The target was a bacterial cupin.

Target sequence: MGEARHLEQFPLHLATNGQALELDRFTGKPDWYESYEQEFAIDGAAGRLVSWHSFVSSWDMWEMHPGGDEIVLCVGGVIELVQEVDGHLQLTHLSAGQWVVNKAGVWHTANLDQGSTATCVFITSGLGTRHRSR

Starting minibinder sequence: RRRRGRDDEDDEEDERELREEKEEAVRRYPDLDELMREMRRIVRRFARRHDLPALRRKGAALVKFAPGQPGSRREDAVDQIVEYAMDELRRR

A model of the two together, with the target as the first chain:
Amino acid sequence: MGEARHLEQFPLHLATNGQALELDRFTGKPDWYESYEQEFAIDGAAGRLVSWHSFVSSWDMWEMHPGGDEIVLCVGGVIELVQEVDGHLQLTHLSAGQWVVNKAGVWHTANLDQGSTATCVFITSGLGTRHRSR
Amino acid sequence: RRRRGRDDEDDEEDERELREEKEEAVRRYPDLDELMREMRRIVRRFARRHDLPALRRKGAALVKFAPGQPGSRREDAVDQIVEYAMDELRRR
């Protein structure tokens, strides 16, 4: 079972016992996320979802993960991560190979220049994730 | 032969009403938290009005997970909620 998988189609779950587990084909639909959360409920906030997402425009929502940290690793293009920290906005430009951490509880969003694209790997403690309008 | 459901014409009208409620909510609530609370109320009323027990059970989870992946757009999140509710209506 050593076939390579593309992370965009088959995300990974990092379990608390050190296992990396292949997930069902990613659909992006609410049912996919609900099933993932139910299946790995035993890992709680210590479990991490590893996923691949590409962007062609600035995000139109803020996101926050209360249960744990999120690593955002840029693997292609350029993206500006925006974080609310202590009443300020911190802006961090990422290009391929660069990363930033969204600490637990930090509201974050992202900017892309018009016509640009970016691709990132996310390693996320996603339990309790919240969103708000930008 | 006839389920206790509704005929196709009633389903089409109910779908149109749901889409109108969604469009009004989007116009009325630019704030995402307020919009999602309204969508939860819309889905709950829809599920109760049309006796959709699966939608009634799933409504909160649907709203919770509709924003979904990083960088998803709020309009797509709202549309996924409506699409799910319509699928449940068509399946009853």
């Amino acid at each position: 079972m050593g076939e390579a998988r593309h992370l965009e189609q088959f995300p990974l779950h990092l379990a608390t016992n050190g296992q990396a587990l292949e997930l069902d084909r990613f659909t992006g639909k609410p049912d996919w996320y609900e099933s993932y959360e139910q299946e790995f409920a035993i890992d709680g906030a210590a479990g991490r979802l590893v996923s691949w997402h590409s962007f062609v425009s600035s995000w139109d929502m803020w996101e926050m993960h209360p249960g744990g940290d999120e690593i955002v690793l840029c693997v292609g293009g350029v993206i500006e991560l925006v974080q609310e920290v202590d009443g300020h906005l911190q802006l961090t430009h990422l290009s391929a190979g660069q990363w930033v951490v969204n600490k637990a509880g930090v509201w974050h969003t992202a900017n892309l220049d018009q016509g640009s694209t970016a691709t990132c790997v996310f390693i996320t403690s996603g339990l309790g994730t919240r969103h708000r309008s930008r | 032969r006839r389920r206790r459901g509704r005929d196709d014409e009633d389903d089409e009208e109910d779908e149109r009403e749901l889409r109108e409620e969604k469009e009004e909510a989007v116009r009325r609530y630019p704030d995402l938290d307020e919009l999602m609370r309204e969508m939860r109320r819309i889905v709950r009323r829809f599920a109760r009005r049309h006796d959709l027990p699966a939608l009634r059970r799933k409504g909160a989870a649907l709203v919770k997970f509709a924003p979904g992946q990083p960088g998803s757009r709020r309009e797509d999140a709202v549309d996924q909620i409506v699409e799910y509710a319509m699928d449940e209506l068509r399946r009853r």

All structures and outcomes described here were computed predictions of the interface, not laboratory measurements.

The first mutant carried Gln69→Arg in a binder loop, and its predicted binding was much weaker than that of the starting design. Gln69 had rested against target His53 and formed a backbone hydrogen bond with target Tyr33. With arginine, the binder could not be placed reliably, perhaps because a longer, charged side chain fitted poorly among these rings. The starting sequence remained the working design.

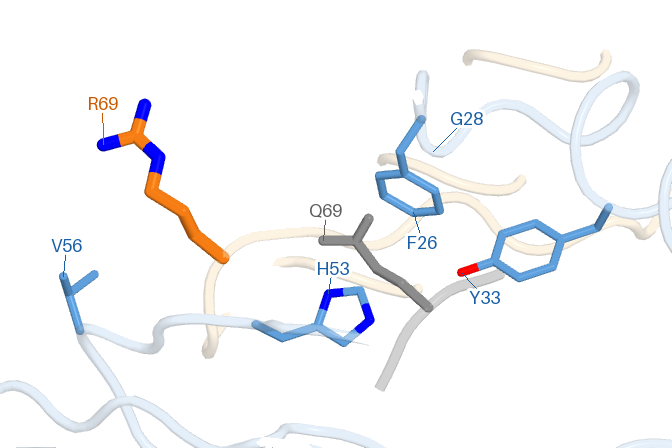
Gln69→Arg overlaid on the working design's pose, with the old side chain gray, the new one orange and target residues, including Phe26, Tyr33 and His53, blue. Throughout, dashed lines are the polar contacts of just the one model drawn; the discussion ignores those that don't recur across predictions.

Pro67→Glu, in binder helix 3, greatly weakened the modelled interaction and was not kept. Proline had packed against target His131, whereas the mutant had no well-defined binding mode. A carboxylate is costly to shield from water and was probably a poor substitute for that nonpolar contact.

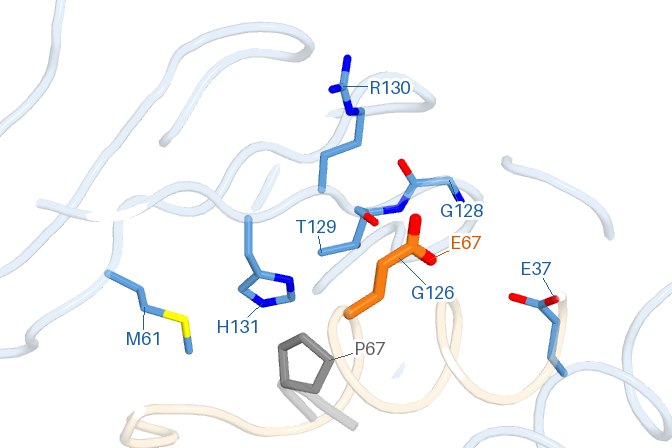
Pro67→Glu overlaid on the working design's pose, near target Glu37, Met61 and His131.

With Arg73→Leu in the binder loop, predicted binding was far weaker. Arginine had both lain against target Asp60 and formed a salt bridge with it. Leucine offers no charge to pair with an aspartate, which may explain why no convincing complex emerged. Arg73 was retained.

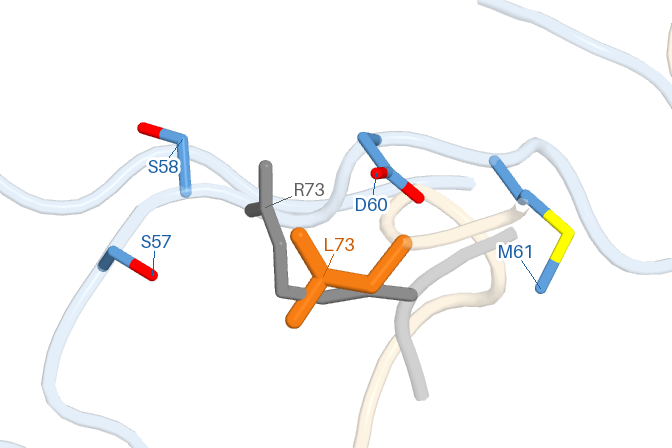
Arg73→Leu superimposed on the working design, beside target Ser57, Ser58 and Asp60.

The modelled interaction became much weaker with Arg74→His in binder helix 4, and the mutation was dropped. Arg74 had made a backbone hydrogen bond to target Asp60 and packed against target Met61. The mutant's placement was uncertain, but a short, rigid imidazole may have been unable to lie along the methionine as arginine's flexible chain could.

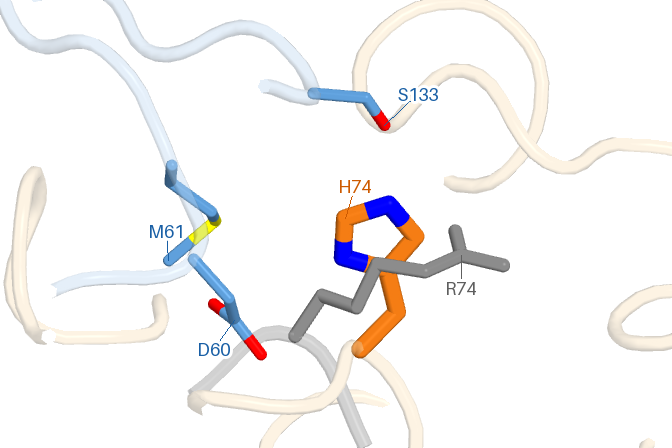
Arg74→His superimposed on the working design, with target Asp60, Met61 and Ser133.

Tyr84→Asp, further along helix 4, made predicted binding far weaker and was discarded. Tyrosine had leaned on target Asp31, and without it the binder found no dependable orientation. The mutation removed a broad aromatic surface and probably set two negative charges close together.

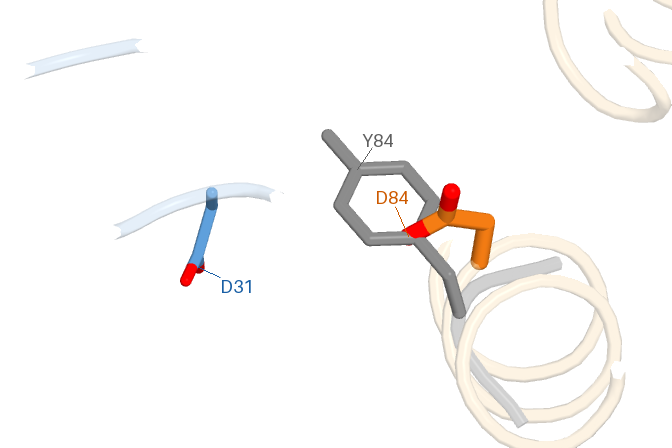
Tyr84→Asp beside target Asp31.

The next mutant combined Phe65→Met in helix 3 with Gly71→Tyr and Ser72→Val in the loop, and its modelled interaction was much weaker. Phe65 had packed against target Pro30, Tyr33, Glu34 and Glu37. Gly71 had only grazed target Phe55 and Trp59, as Ser72 had target Asp60 and Met61. Losing the ring or crowding the loop could each explain the lack of a credible complex, so no single mutation could be blamed. None was kept.

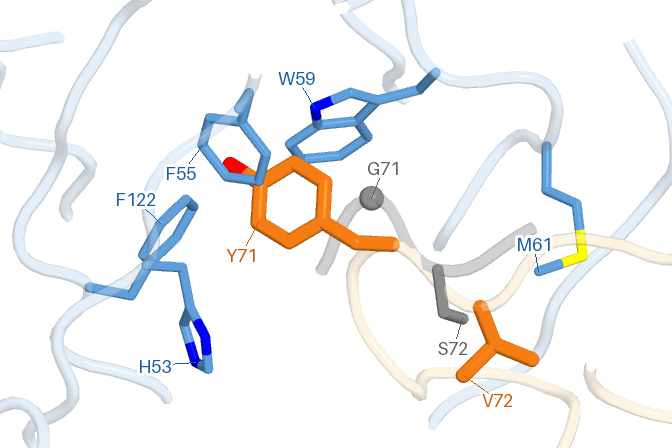
Gly71→Tyr and Ser72→Val overlaid on the working design's pose, near target Phe55, Trp59 and Met61.

Predicted binding was far weaker after Asp33→Pro in binder helix 2. The aspartate had formed a salt bridge with target Arg130. Proline cannot make that pair and also constrains the backbone, and either effect might have left the binding mode unresolved. The working design was unchanged.

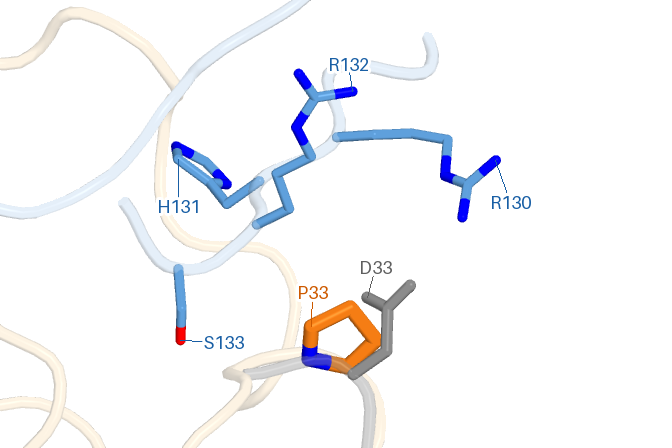
Asp33→Pro superimposed on the working design, alongside target Arg130 to Ser133.

Ala61→Val in helix 3 weakened the modelled interaction sharply and was set aside. Alanine had only brushed target Glu34, so lost contacts hardly explained why the mutant could not be positioned with confidence. Valine's branched side chain may have crowded its neighbours or suited the helix less well.

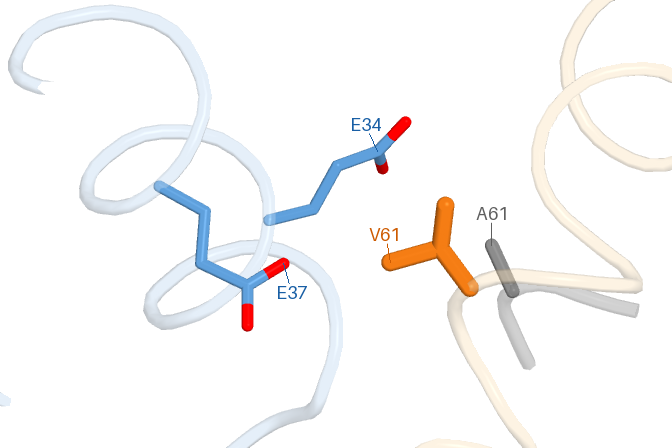
Ala61→Val near target Glu34 and Glu37.

For Leu32→Met in helix 2, predicted binding was much weaker. Leucine had nestled among target Met61, His131, Arg132 and Ser133, with a backbone hydrogen bond to Ser133. Methionine is also hydrophobic, yet gave no reliable complex, suggesting that leucine's branched shape mattered. Leu32 stayed.

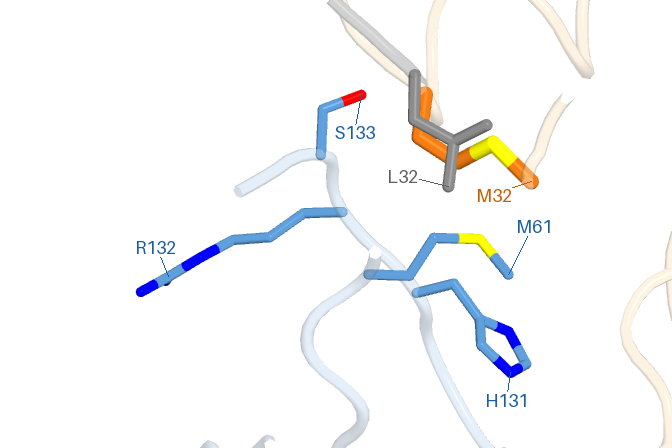
Leu32→Met among target Met61, His131, Arg132 and Ser133.

Arg73→Tyr in the loop left the modelled interaction far weaker and was not adopted. Tyrosine can pack and donate a hydrogen bond, but cannot reproduce the salt bridge to target Asp60. As with leucine, the binder's placement became uncertain, pointing to a need for positive charge here.

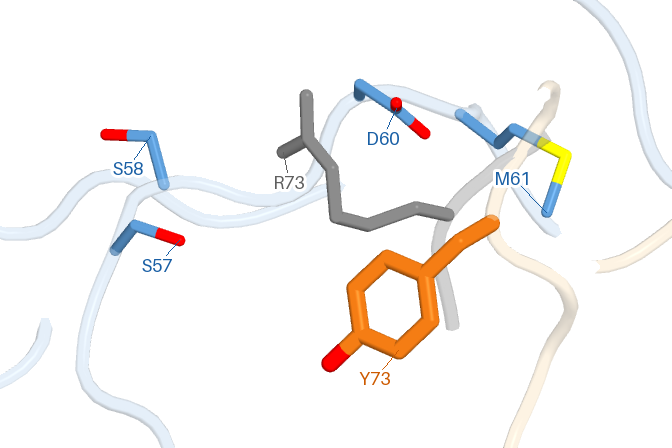
Arg73→Tyr overlaid on the working design's pose, beside target Ser57, Ser58 and Asp60.

With Phe65→Lys in helix 3, predicted binding was weaker. Lysine still packed against target Pro30 and Glu34 and formed a salt bridge with target Glu37, but lost phenylalanine's contact with target Tyr33. Elsewhere, binder Pro67 gained packing against target Met61, while binder Lys58 and Lys64 lost their salt bridges to target Glu34 and Glu37, respectively. The new charge pair apparently did not repay these losses, and phenylalanine was retained.

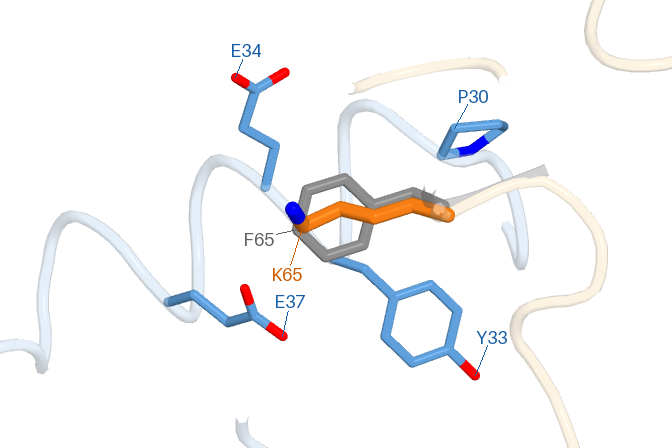
Phe65→Lys with target Pro30, Tyr33, Glu34 and Glu37.

The neighbouring mutation Ala66→Val made the modelled interaction much weaker and was not carried forward. A glancing contact with target Pro30 gave way to an equally slight one with target His131, and binder Gly71 gained a backbone hydrogen bond to target Glu63. These contacts did not explain the result, although the extra bulk may have shifted helix 3.

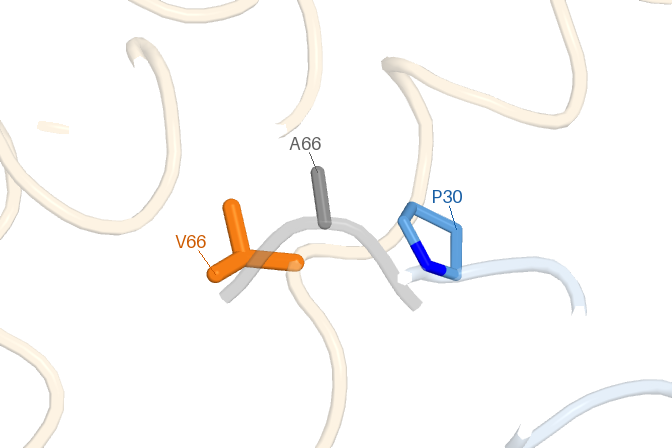
Ala66→Val near target Pro30.

Asp33→Gln in helix 2 gave far weaker predicted binding, with no settled arrangement of the two proteins. Glutamine suits a helix but, like proline, lacks the charge for a salt bridge with target Arg130. Loss of that charge was therefore the simplest explanation for both mutants, and the aspartate stayed.

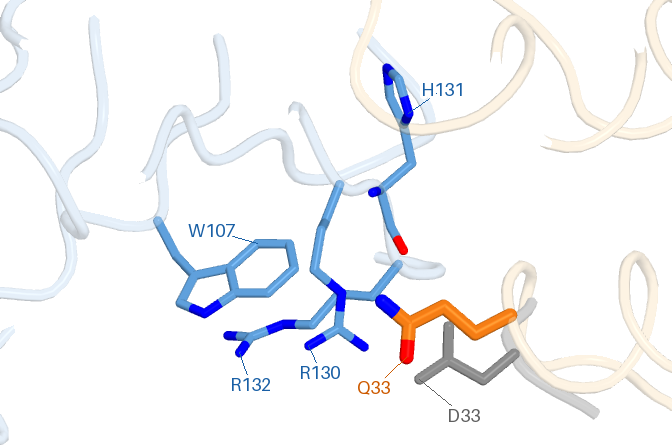
Asp33→Gln superimposed on the working design, near target Trp107, Arg130 and Arg132.

Pro67→Ile in helix 3 made the modelled interaction stronger. Isoleucine preserved the packing against target His131 and also reached target Met61. Taken with the glutamate result, this suggested that the methionine and the histidine ring favoured a larger nonpolar partner. This mutant became the working design.

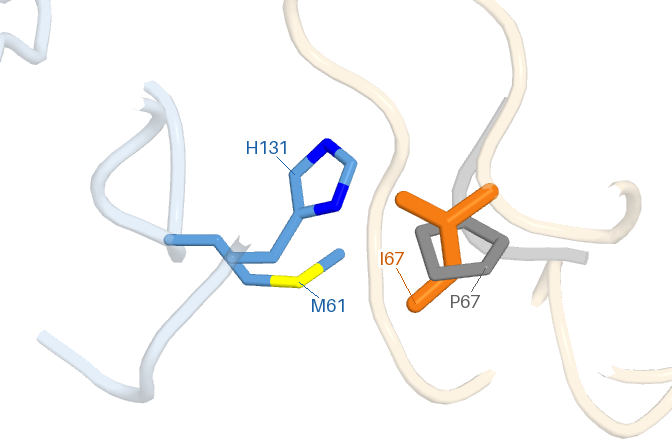
Pro67→Ile beside target Met61 and His131.

With Ser72→Arg added in the loop, predicted binding was stronger. Serine had merely skimmed target Asp60 and Met61, whereas arginine formed a hydrogen bond with the backbone of target Gly28. Binder Gln80 lost its own bond to that backbone, and binder Pro30 recovered a backbone hydrogen bond to target Ser133 seen in the starting design. Arginine's reach plausibly gave the loop an extra anchor, and the mutation joined Ile67 in the working design.

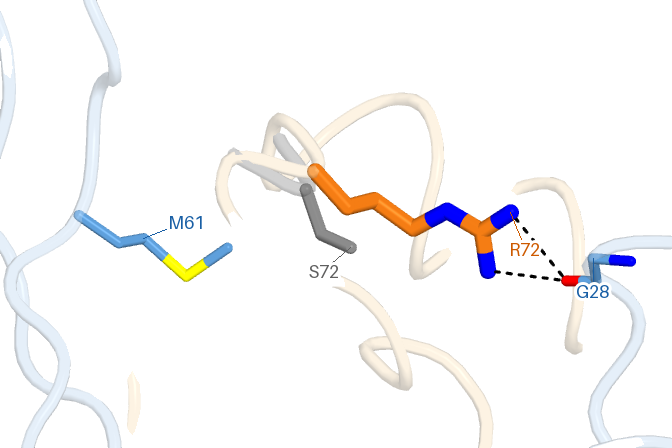
Ser72→Arg with target Gly28 and Met61.

Phe65→Gln and Ile67→Phe in helix 3, together with Gln69→Arg in the loop, greatly weakened the modelled interaction. In the working design, Phe65 had covered the target helix around Tyr33, Ile67 had met target Met61 and His131, and Gln69 had rested on target Tyr33 and His53. The mutant yielded no trustworthy complex. Earlier results cast suspicion on positions 65 and 69, although the effects were not separated here, and the combination was discarded.

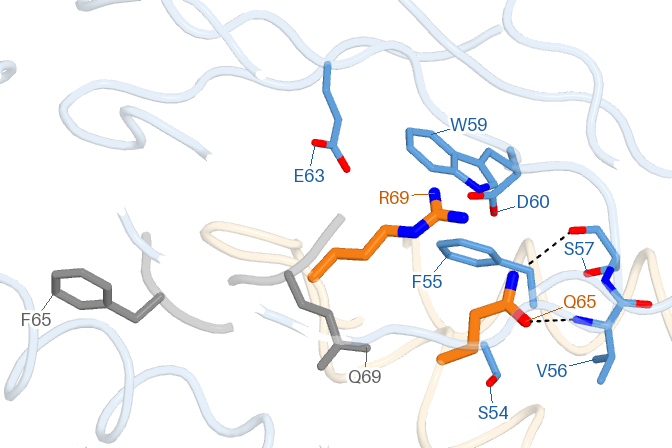
Gln69→Arg and Phe65→Gln, with target residues including Phe55, Trp59, Asp60 and Glu63.

Ile67→Phe and Gly68→Ala in helix 3, together with Ala85→Val in helix 4, made predicted binding stronger. Phe67 kept the packing against target Met61 and His131 and added a backbone hydrogen bond to His131. Ala68 packed against target Tyr33, which glycine had scarcely reached, while position 85 made no persistent target contact before or after. Binder Gln69 gained contact with target Phe26, although binder Pro70 lost its packing against target Trp59 and binder Tyr84 lost a hydrogen bond to target Asp31. Fuller packing and a steadier helix may have contributed, but no mutation could be credited alone. All three were kept.

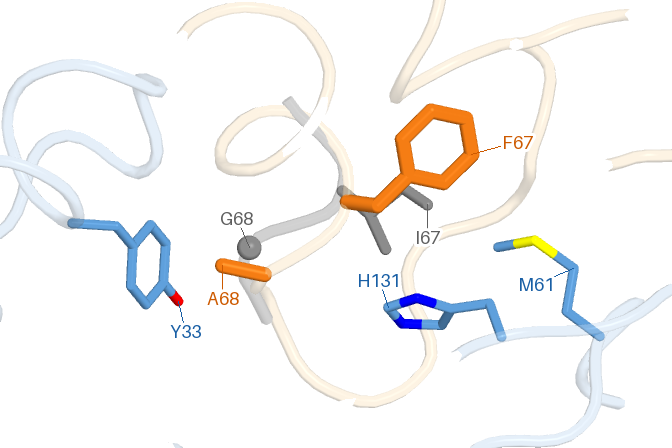
Ile67→Phe and Gly68→Ala beside target Tyr33, Met61 and His131.

This mutant was the best design overall, differing from the start by Pro67→Phe, Gly68→Ala, Ser72→Arg and Ala85→Val. Its predicted binding was far stronger than that of the starting design, and its interface was modelled with confidence.

Final sequence: RRRRGRDDEDDEEDERELREEKEEAVRRYPDLDELMREMRRIVRRFARRHDLPALRRKGAALVKFAFAQPGRRREDAVDQIVEYVMDELRRR

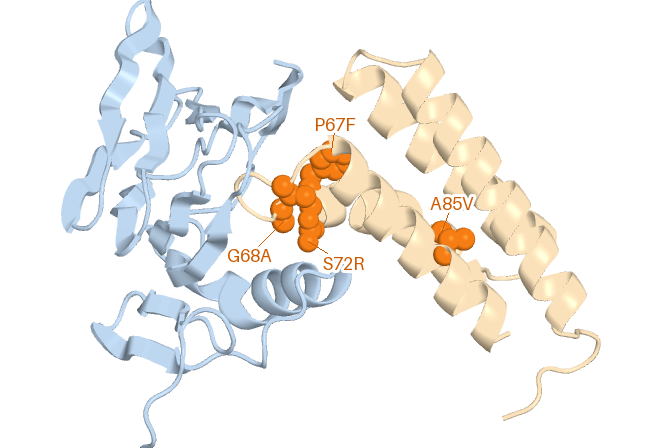
The final complex, with the target pale blue, the binder pale orange and the side chains that differ from the start as orange spheres.

Overall, the predictions favoured an interface carried by binder helix 3 and the following loop, supported by helices 2 and 4. They preferred well-shaped nonpolar side chains: Leu32 against target Met61 and His131 to Ser133, Phe65 against the target helix from Pro30 to Glu37, and isoleucine or, in the final combination, phenylalanine at position 67 against target Met61 and His131. That combination also placed Ala68 against target Tyr33.

Among polar binder residues, the predictions favoured Gln69 beside the target's aromatic rings, Arg72 reaching the backbone of target Gly28, Arg73 paired with target Asp60 and Arg74 lying against target Met61, while Lys58 and Lys64 paired with target Glu34 and Glu37. They also favoured keeping binder Asp33 and Tyr84, although neither was a main contact in the final interface. They disfavoured valine in place of the small alanines at 61 and 66, acidic residues at 67 or 84, lysine at 65, arginine at 69, methionine at 32, histidine at 74, and loss of charge at 33 or 73.